The surface covered by this antibody fragment was a patchwork of short helices, strands and loops on signal peptidase I from Geoalkalibacter subterraneus. Much of it was charged, with glutamates and aspartates scattered among arginines, while a methionine, a tyrosine and a proline offered some nonpolar footing.

The target sequence: MPYTLFVIDKKDTSVALGDFVAFYADERTRPWFEPGTLMIKEVRATAGDRIRIEKGQMFINDAEVDYGRIDPEVVSKIEEKKKVTPSFDREMVLEEMRFWVMGNQPRTFDSRYWGPISSEQIVGQAYPLF

The starting heavy and light variable domains: VH: DVQLQESGPSLVKPSQTLSLTCSVTGDSVTRNGWSWIRKFPGNRLEYMGYVSNRGRTSYNPSLKSRISITRDTSKNQYYLDLNSVTTEDTATYYCANFGLQYWGQGTLVTVSA VL: DIVLTQSPATLSVTPGNSVSLSCRASQSIIGFFHWYQQKSHESPRLLIKYVSVRESGIPSRFRGRGRGTRFRLSINSVETEDFGMYFCQQSEDNLKTFGGGTKLEIK

Modelled complex:
Amino acid sequence: MPYTLFVIDKKDTSVALGDFVAFYADERTRPWFEPGTLMIKEVRATAGDRIRIEKGQMFINDAEVDYGRIDPEVVSKIEEKKKVTPSFDREMVLEEMRFWVMGNQPRTFDSRYWGPISSEQIVGQAYPLF
Amino acid sequence: DVQLQESGPSLVKPSQTLSLTCSVTGDSVTRNGWSWIRKFPGNRLEYMGYVSNRGRTSYNPSLKSRISITRDTSKNQYYLDLNSVTTEDTATYYCANFGLQYWGQGTLVTVSA
Amino acid sequence: DIVLTQSPATLSVTPGNSVSLSCRASQSIIGFFHWYQQKSHESPRLLIKYVSVRESGIPSRFRGRGRGTRFRLSINSVETEDFGMYFCQQSEDNLKTFGGGTKLEIK
Repeated sequence: MPYTLFVIDKKDTSVALGDFVAFYADERTRPWFEPGTLMIKEVRATAGDRIRIEKGQMFINDAEVDYGRIDPEVVSKIEEKKKVTPSFDREMVLEEMRFWVMGNQPRTFDSRYWGPISSEQIVGQAYPLF
Repeated sequence: DVQLQESGPSLVKPSQTLSLTCSVTGDSVTRNGWSWIRKFPGNRLEYMGYVSNRGRTSYNPSLKSRISITRDTSKNQYYLDLNSVTTEDTATYYCANFGLQYWGQGTLVTVSA
Repeated sequence: DIVLTQSPATLSVTPGNSVSLSCRASQSIIGFFHWYQQKSHESPRLLIKYVSVRESGIPSRFRGRGRGTRFRLSINSVETEDFGMYFCQQSEDNLKTFGGGTKLEIK
């Protein structure tokens, strides 16, 4: 993402496609982020949307997504730390109260690698202050 | 400050429908998901199901043929209906948000002839 | 369904001593694992979310850890206010489930 300052509205935990949300990271981000680390990402899919990652390319409702490739350098870092070769290929329909969150850069560590967040992780909506 | 409060009968006869109301203050019922949970004698907790912020429901499979969770957005309330109850449905019933962070006080419902 | 098995069922402790409560899952849990406290005549209270993150207002003597199928709640220097039931809970699947509980009681 570009350098952007955000204000977090902790009283507004409603979530819509395209919103930026602040949320607590969970164990899936280890060892790069500790659980409870505050993260801000853009909501790119919501309940009922179909997520498909096939041969390293992500599709949402059959449409290619900007910055939707599984990045080789992120995979290399995961292999180095976890001592396994991960596969991120998947197909799923997002369940209720689940959100797919992404950054706007190829190497952003986001739902492509650790899956959707739950609404229970959400701290509030985040508003850029450009 | 989100607050939840259960209301409804404390005694229900077998084969009847158990109906409970949860009143929500401090949040809109349409801005979050809302759950029902029960605690049996002997301290076993069972998640019953939820209604999502979009009004969609998801139920514990063990209850799916008997349970209904609905909401009334104008009253800021949501409801539990459990059909065809037996004495095994005697429990303390709680309403809570989807993330189980805010809970009502609980209401004991006894199912007895 | 993900079955959570807590042990021990009852744990007797003198205030000031430390304890560890165990919860084992029938399937691997990546991150949606939580701990609740319930005192007599009260509703469950969220203590630890996402394995290790304390809820606001929870004393630092409560610590969660774990990975995969094995999780623990530690209470360092138990205080008299800590006695009651403790439940683990998972939200990894659509169906949330709870463990059977551990009763923490005064020795």

Numbering runs sequentially along each chain and follows no antibody scheme. Residues marked heavy or light belong to the binder, and the others to the target. Every structure described here, and every gain, loss or tie, is a computed estimate rather than a measurement.

In the starting model, the heavy chain's CDR-H2 loop lay against the target's Glu96 and Met97, and heavy Arg31 paired with Asp12. The light chain covered Tyr24, Arg28 and Pro35 and gathered around the short helix carrying Glu120 and Gln121. Each step made one swap in the working design, meaning the best one so far, and was judged against it.

The first swap, light S52Y in CDR-L2, left the ranking about where it was. The serine had only grazed the target's Pro35, whereas the tyrosine rested against that ring and reached Glu27 with a hydrogen bond. The added contacts brought no clear advantage, perhaps because an exposed hydrogen bond does little more than replace one to water. The serine stayed.

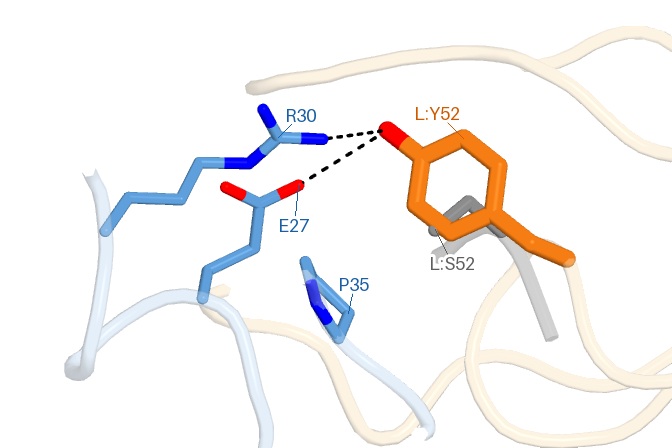
Light S52Y is shown with the old side chain in gray, the new one in orange, and the target's Glu27, Arg30 and Pro35 in blue. Here and below, any dashes link polar atoms that lie close in one sampled model; the text goes by what most predictions agree on, which may be fewer bonds.

Light S91G, in CDR-L3, ranked better and became the working design. The serine had been hydrogen-bonded to Glu120, and the glycine instead used its backbone to bond with the target's Arg98. Elsewhere, heavy Tyr50 came away from Met97 and light Lys96 lost its salt bridge to Glu120, so the contacts alone do not explain the gain. One possibility is that glycine, which tolerates backbone angles that other residues resist, let the loop settle more comfortably beside Arg98.

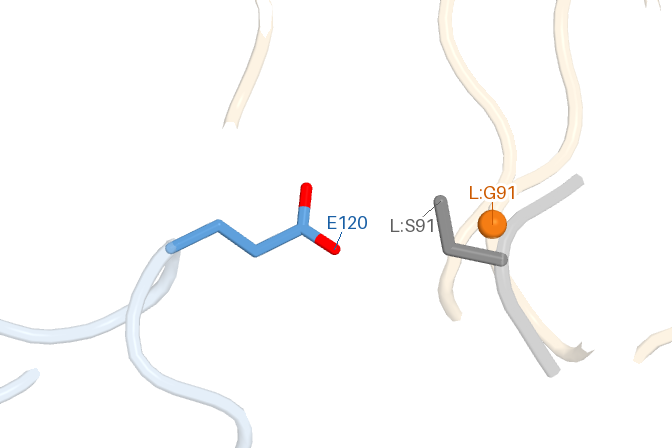
Light S91G is shown beside the target's Glu120.

With light F32P in CDR-L1, the design was predicted to bind far more tightly. The phenylalanine had lain across Ser118, Glu120 and Gln121, and the compact proline kept only the latter pair. Nearby, light Ile30 now touched Glu27 and formed a backbone-to-backbone hydrogen bond with it, while light Tyr50 took over the Pro35 contact from light Val53. Removing the bulky ring may have let the loop approach the target, and proline's restricted backbone may have held it there. The swap was carried forward.

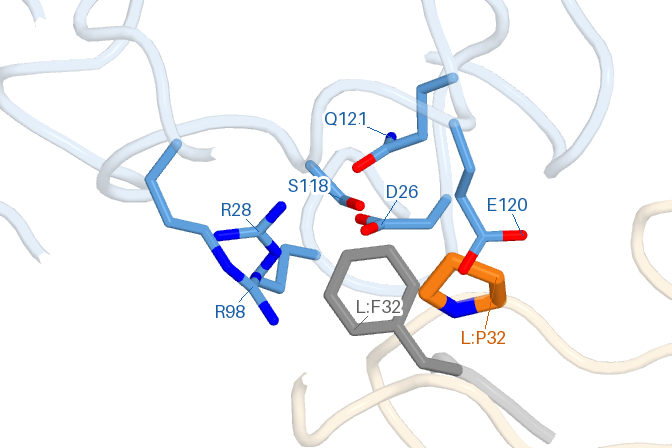
Light F32P appears among the target's Asp26, Arg28, Arg98, Ser118, Glu120 and Gln121.

Heavy F98Y added a hydroxyl to a CDR-H3 ring, and the result ranked worse. The tyrosine kept the phenylalanine's contacts with Met97 and Glu120 and gained a hydrogen bond to the target's Arg98. The light chain's contacts shifted too. Light Tyr50 gained a bond to the Gln121 backbone and light Val53 met Tyr24, but light Pro32 left Gln121 and light Tyr50 left Pro35 and Gly36. Accommodating the hydroxyl may have cost more in overall fit than the new bonds repaid, and the phenylalanine was retained.

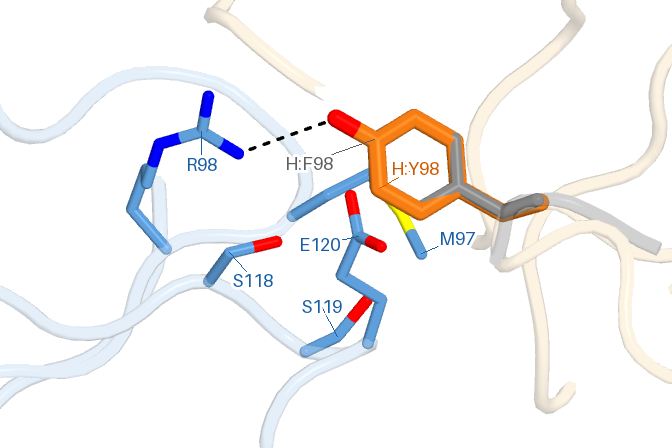
Heavy F98Y is drawn with the target's Met97, Arg98, Ser118, Ser119 and Glu120.

Trimming a CDR-L1 side chain with light I29V made no real difference. Isoleucine and valine each had only a glancing contact with Glu27, so the missing carbon probably had little to do at the interface. The working design was unchanged.

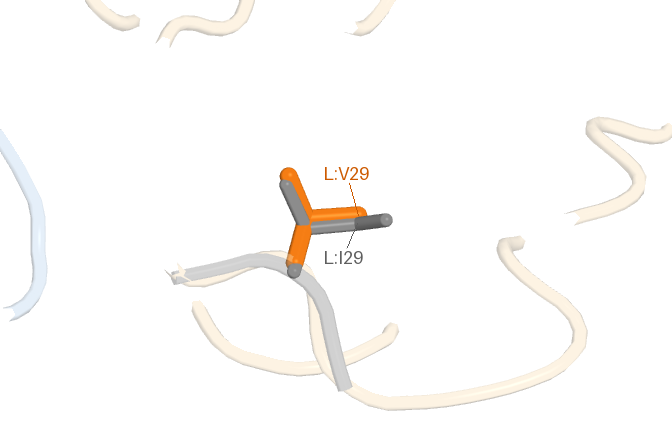
Light I29V is shown with no target residue near enough to draw.

The next step, heavy S52N in CDR-H2, ranked far worse and was dropped. The serine had hydrogen-bonded to Glu96 while sitting snugly against both Glu96 and Met97. Asparagine kept the hydrogen bond and the Met97 contact but lost the close fit against Glu96, and heavy Arg54 no longer leaned on Ala47. This suggests a tight space in which even a modestly larger polar group disturbs its neighbors.

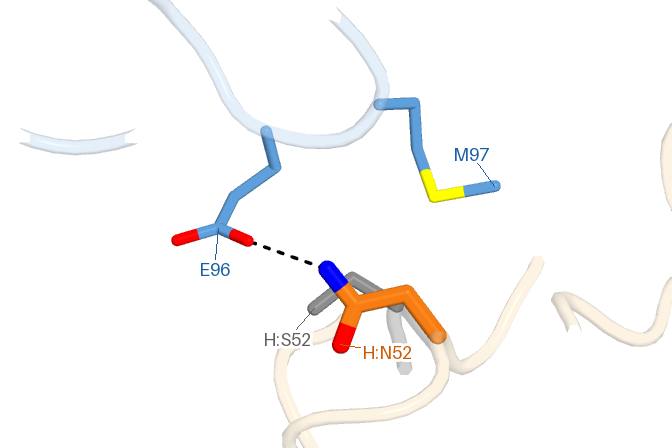
Heavy S52N is seen against the target's Glu96 and Met97.

Light K96Y, in CDR-L3, was predicted to bind far more weakly. By this point the working design had regained the salt bridge between light Lys96 and Glu120. The tyrosine variant could not be placed reliably on the target, so its contacts are unknown. Trading a flexible, positive side chain for a broad neutral ring plausibly both crowded the site and deprived the glutamate of its countercharge. The lysine remained.

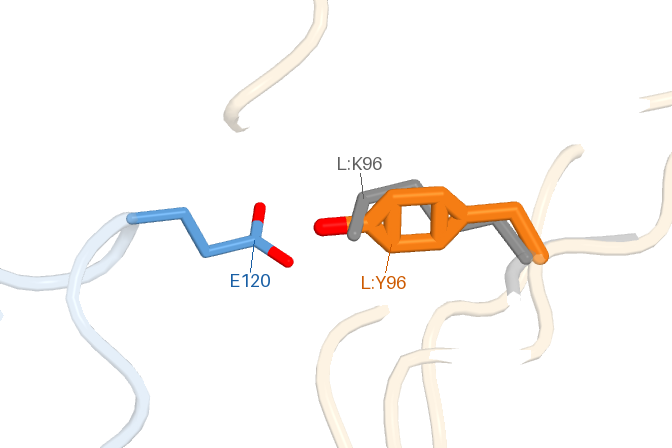
Light K96Y is laid onto the earlier design's pose, next to the target's Glu120.

Back in CDR-H2, heavy R54Q ranked worse. The arginine had been doing several jobs: it formed a salt bridge with Glu96, donated a hydrogen bond to the backbone of Ala47, and lay against both residues. Glutamine, polar but shorter and uncharged, scarcely reached Glu96, and heavy Arg31 also lost touch with Ser14. The ability to form hydrogen bonds was apparently not enough without arginine's length and charge.

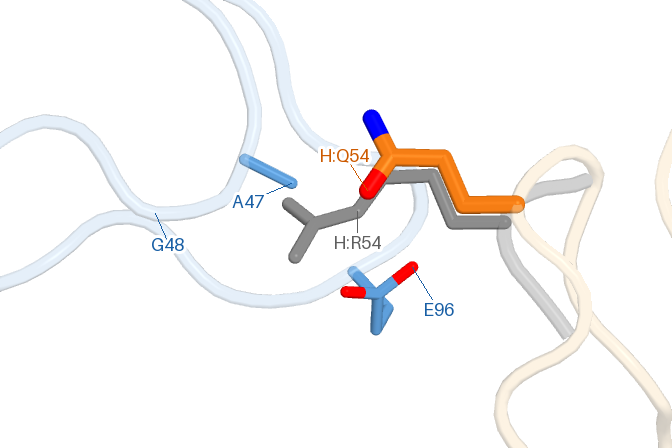
Heavy R54Q is shown with the target's Ala47, Gly48 and Glu96.

At the same position, heavy R54M also ranked worse than the arginine design. Methionine is long and flexible, a fair imitation of arginine's stalk, but it has no charged tip. It merely brushed Glu96 and made no contact with Ala47, which points to the guanidinium group as the likely anchor.

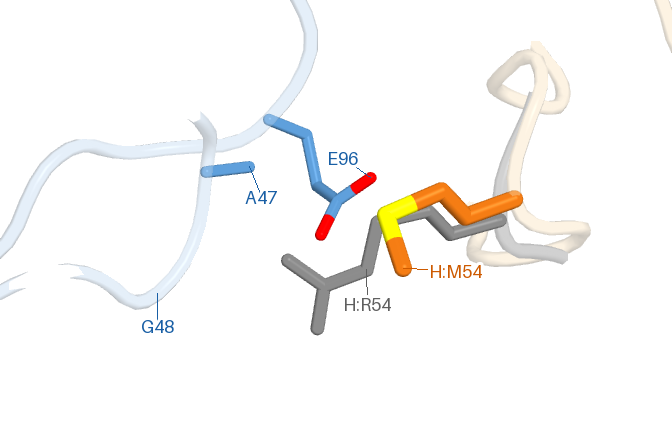
Heavy R54M is drawn near the target's Ala47, Gly48 and Glu96.

Heavy R54I put a branched hydrophobic residue there, and predicted binding became far weaker. Isoleucine did rest against Glu96, but the salt bridge and the Ala47 contacts were gone, as was the contact between heavy Arg31 and Ser14. Pressing a nonpolar group against a carboxylate may be more costly than leaving it open to water, which would fit the milder losses with glutamine and methionine. The working design kept its arginine.

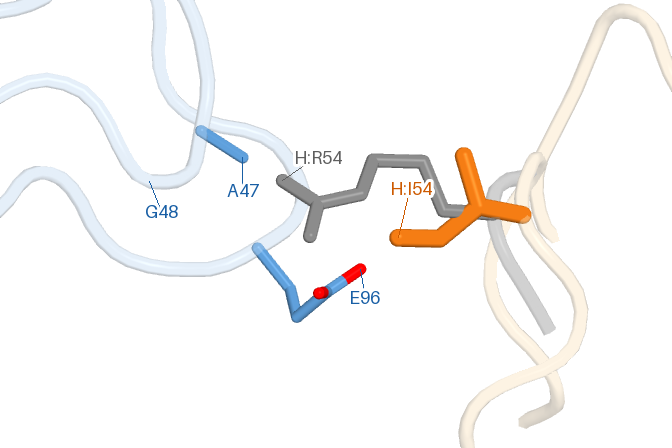
Heavy R54I appears alongside the target's Ala47, Gly48 and Glu96.

After light I30E in CDR-L1, the design ranked better. The contacts were the same before and after: a backbone-to-backbone hydrogen bond with Glu27 and close contact with Glu27 and Arg28. They therefore leave the gain unexplained, although a glutamate could suit this polar surface better than isoleucine and feel some attraction to Arg28, even without a salt bridge. It joined light Gly91 and light Pro32 in the working design.

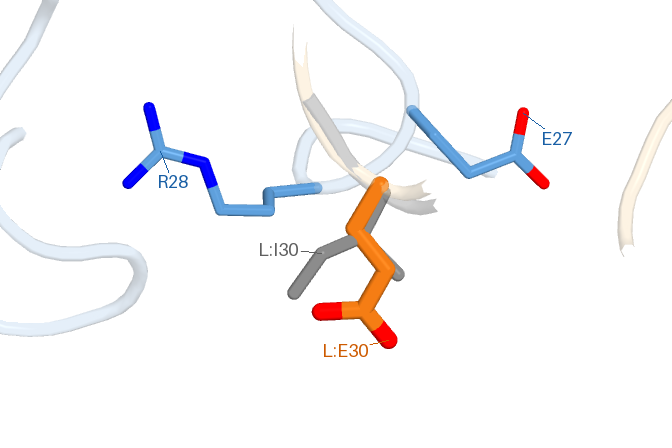
Light I30E is shown beside the target's Glu27 and Arg28.

Heavy S58R, in CDR-H2, came out about even. The serine had no consistent contact with the target, while the arginine reached Glu95 and formed a salt bridge. Light Asn94 also came against Glu95, but light Asp93 ended up near that same negative charge. The repulsion may have offset the attraction, and the swap was not adopted.

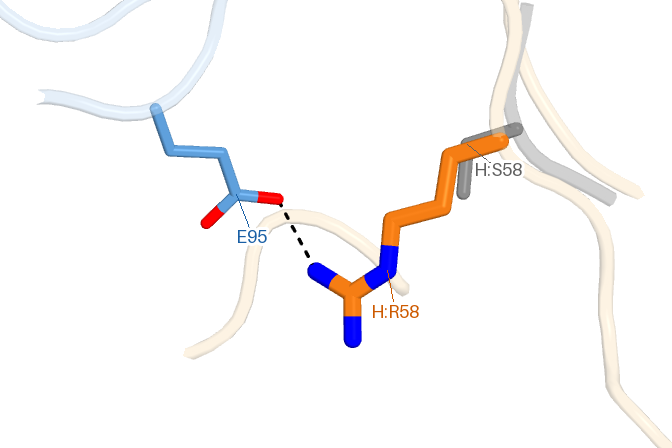
Heavy S58R is drawn with the target's Glu95.

In CDR-H3, heavy G99D was predicted to bind more weakly. Glycine had made only faint contact with Glu120, and the aspartate pressed directly against it. That placed one carboxylate beside another, probably an unfavorable arrangement in both charge and space. The glycine stayed.

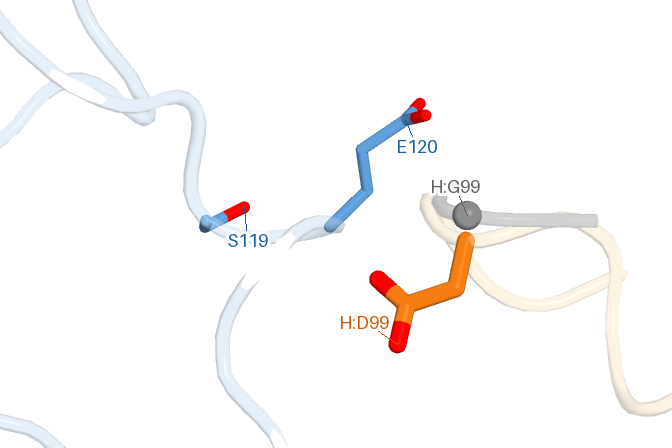
Heavy G99D is seen next to the target's Ser119 and Glu120.

Light N94G removed a side chain from CDR-L3 and ranked worse. In the working design, the asparagine hydrogen-bonded to the target's Arg98 and to the backbone of Glu96, whereas glycine only skimmed Arg98. The backbone of light Glu92 also lost its bond to Arg98, and light Glu30 eased away from Glu27 and Arg28, although heavy Tyr50 regained Met97. The asparagine, which was retained, seems to have helped seat the light chain beyond its own immediate contacts.

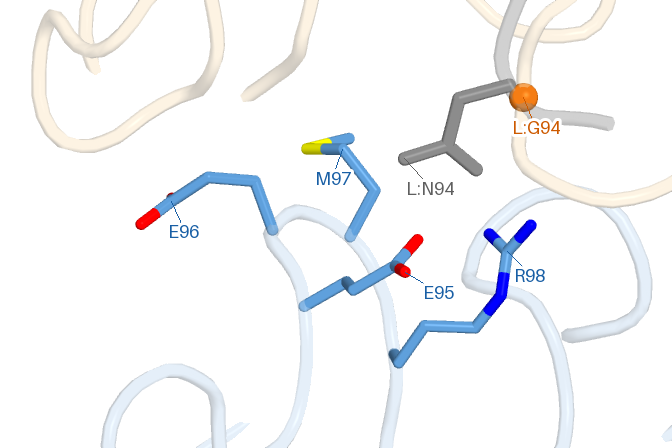
Light N94G is shown along the target's Glu95, Glu96, Met97 and Arg98.

Light I29V came up again, now with light Glu30 as its neighbor, and the ranking held roughly steady. Either side chain was just within reach of Glu27. Light Glu30 lost its close fit against Glu27 at no evident cost, and the isoleucine was left in place.

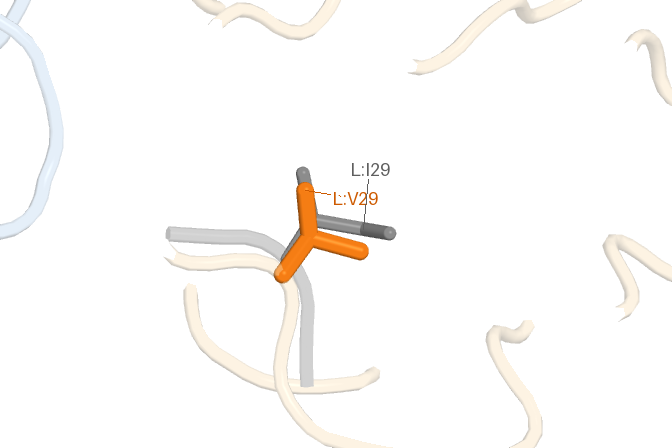
Light I29V appears alone, as no target residue lies close enough to be drawn.

Heavy G99Y brought an aromatic ring into CDR-H3 and ranked far worse. Where the glycine design had sat with this position just grazing Glu120, the variant had no dependable binding orientation. Taken with the aspartate result, this suggests that there was little room for a side chain, or that the loop needed glycine's flexibility. The swap was discarded.

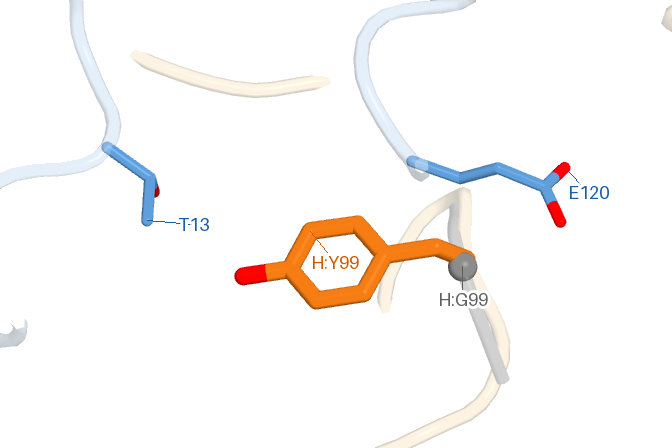
Heavy G99Y is drawn with the target's Thr13 and Glu120.

With light S52A, predicted binding was essentially unchanged. Neither serine nor alanine kept up a contact with the target, and a contact gained between heavy Phe98 and Glu120 made no clear difference. Since tyrosine had also been neutral here, this CDR-L2 position appeared tolerant of both small and large residues. The serine was kept.

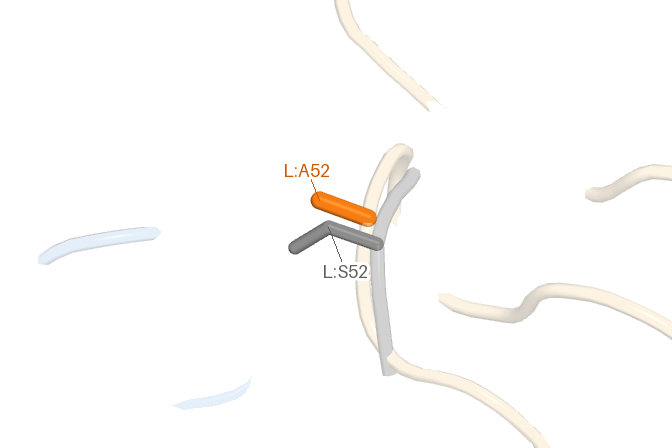
Light S52A is shown without target residues, none being near enough to draw.

The best design overall carried light S91G, F32P and I30E, with the heavy chain untouched. It ranked far better than the start, and its interface was predicted with confidence.

Its sequence: VH: DVQLQESGPSLVKPSQTLSLTCSVTGDSVTRNGWSWIRKFPGNRLEYMGYVSNRGRTSYNPSLKSRISITRDTSKNQYYLDLNSVTTEDTATYYCANFGLQYWGQGTLVTVSA VL: DIVLTQSPATLSVTPGNSVSLSCRASQSIEGPFHWYQQKSHESPRLLIKYVSVRESGIPSRFRGRGRGTRFRLSINSVETEDFGMYFCQQGEDNLKTFGGGTKLEIK

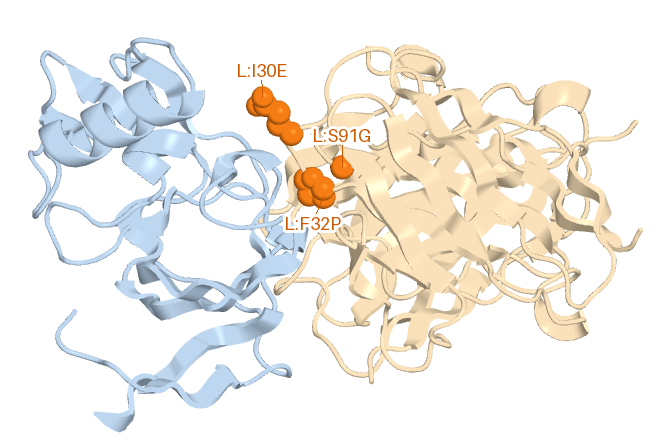
The whole final complex is shown with the target in pale blue, the binder in pale orange, and the side chains that differ from the start as orange spheres.

On this target, the predictions favor a binder that gives the acidic residues well-placed partners. Around Glu96, that means a long, positive arginine at heavy 54, which also reaches the Ala47 backbone, and a small serine at heavy 52. Around Glu120, it means lysine at light 96 and glycine at heavy 99. Phenylalanine at heavy 98 suits Met97, and asparagine at light 94 ties CDR-L3 to the loop holding Glu96 and Arg98. The final model also paired heavy Arg31 with Asp12, light Arg67 with Glu27 and light His34 with Glu120, and spread light Tyr50 over Tyr24, Pro35, Gly36 and Gln121, though no swap tested those positions.

In the light chain loops, the predictions favor compact residues near the Glu120 helix, above all proline at light 32 along with glycine at light 91, and a glutamate at light 30 beside Arg28. They disfavor neutral replacements for heavy Arg54 or light Lys96, an acid or a bulky ring at heavy 99, extra size at heavy 52 or heavy 98, and loss of the side chain at light 94. New contacts from light 52 or heavy 58 earned no clear benefit, so the modelled preference is for a close, uncrowded fit that preserves the charge pairs at Glu96 and Glu120.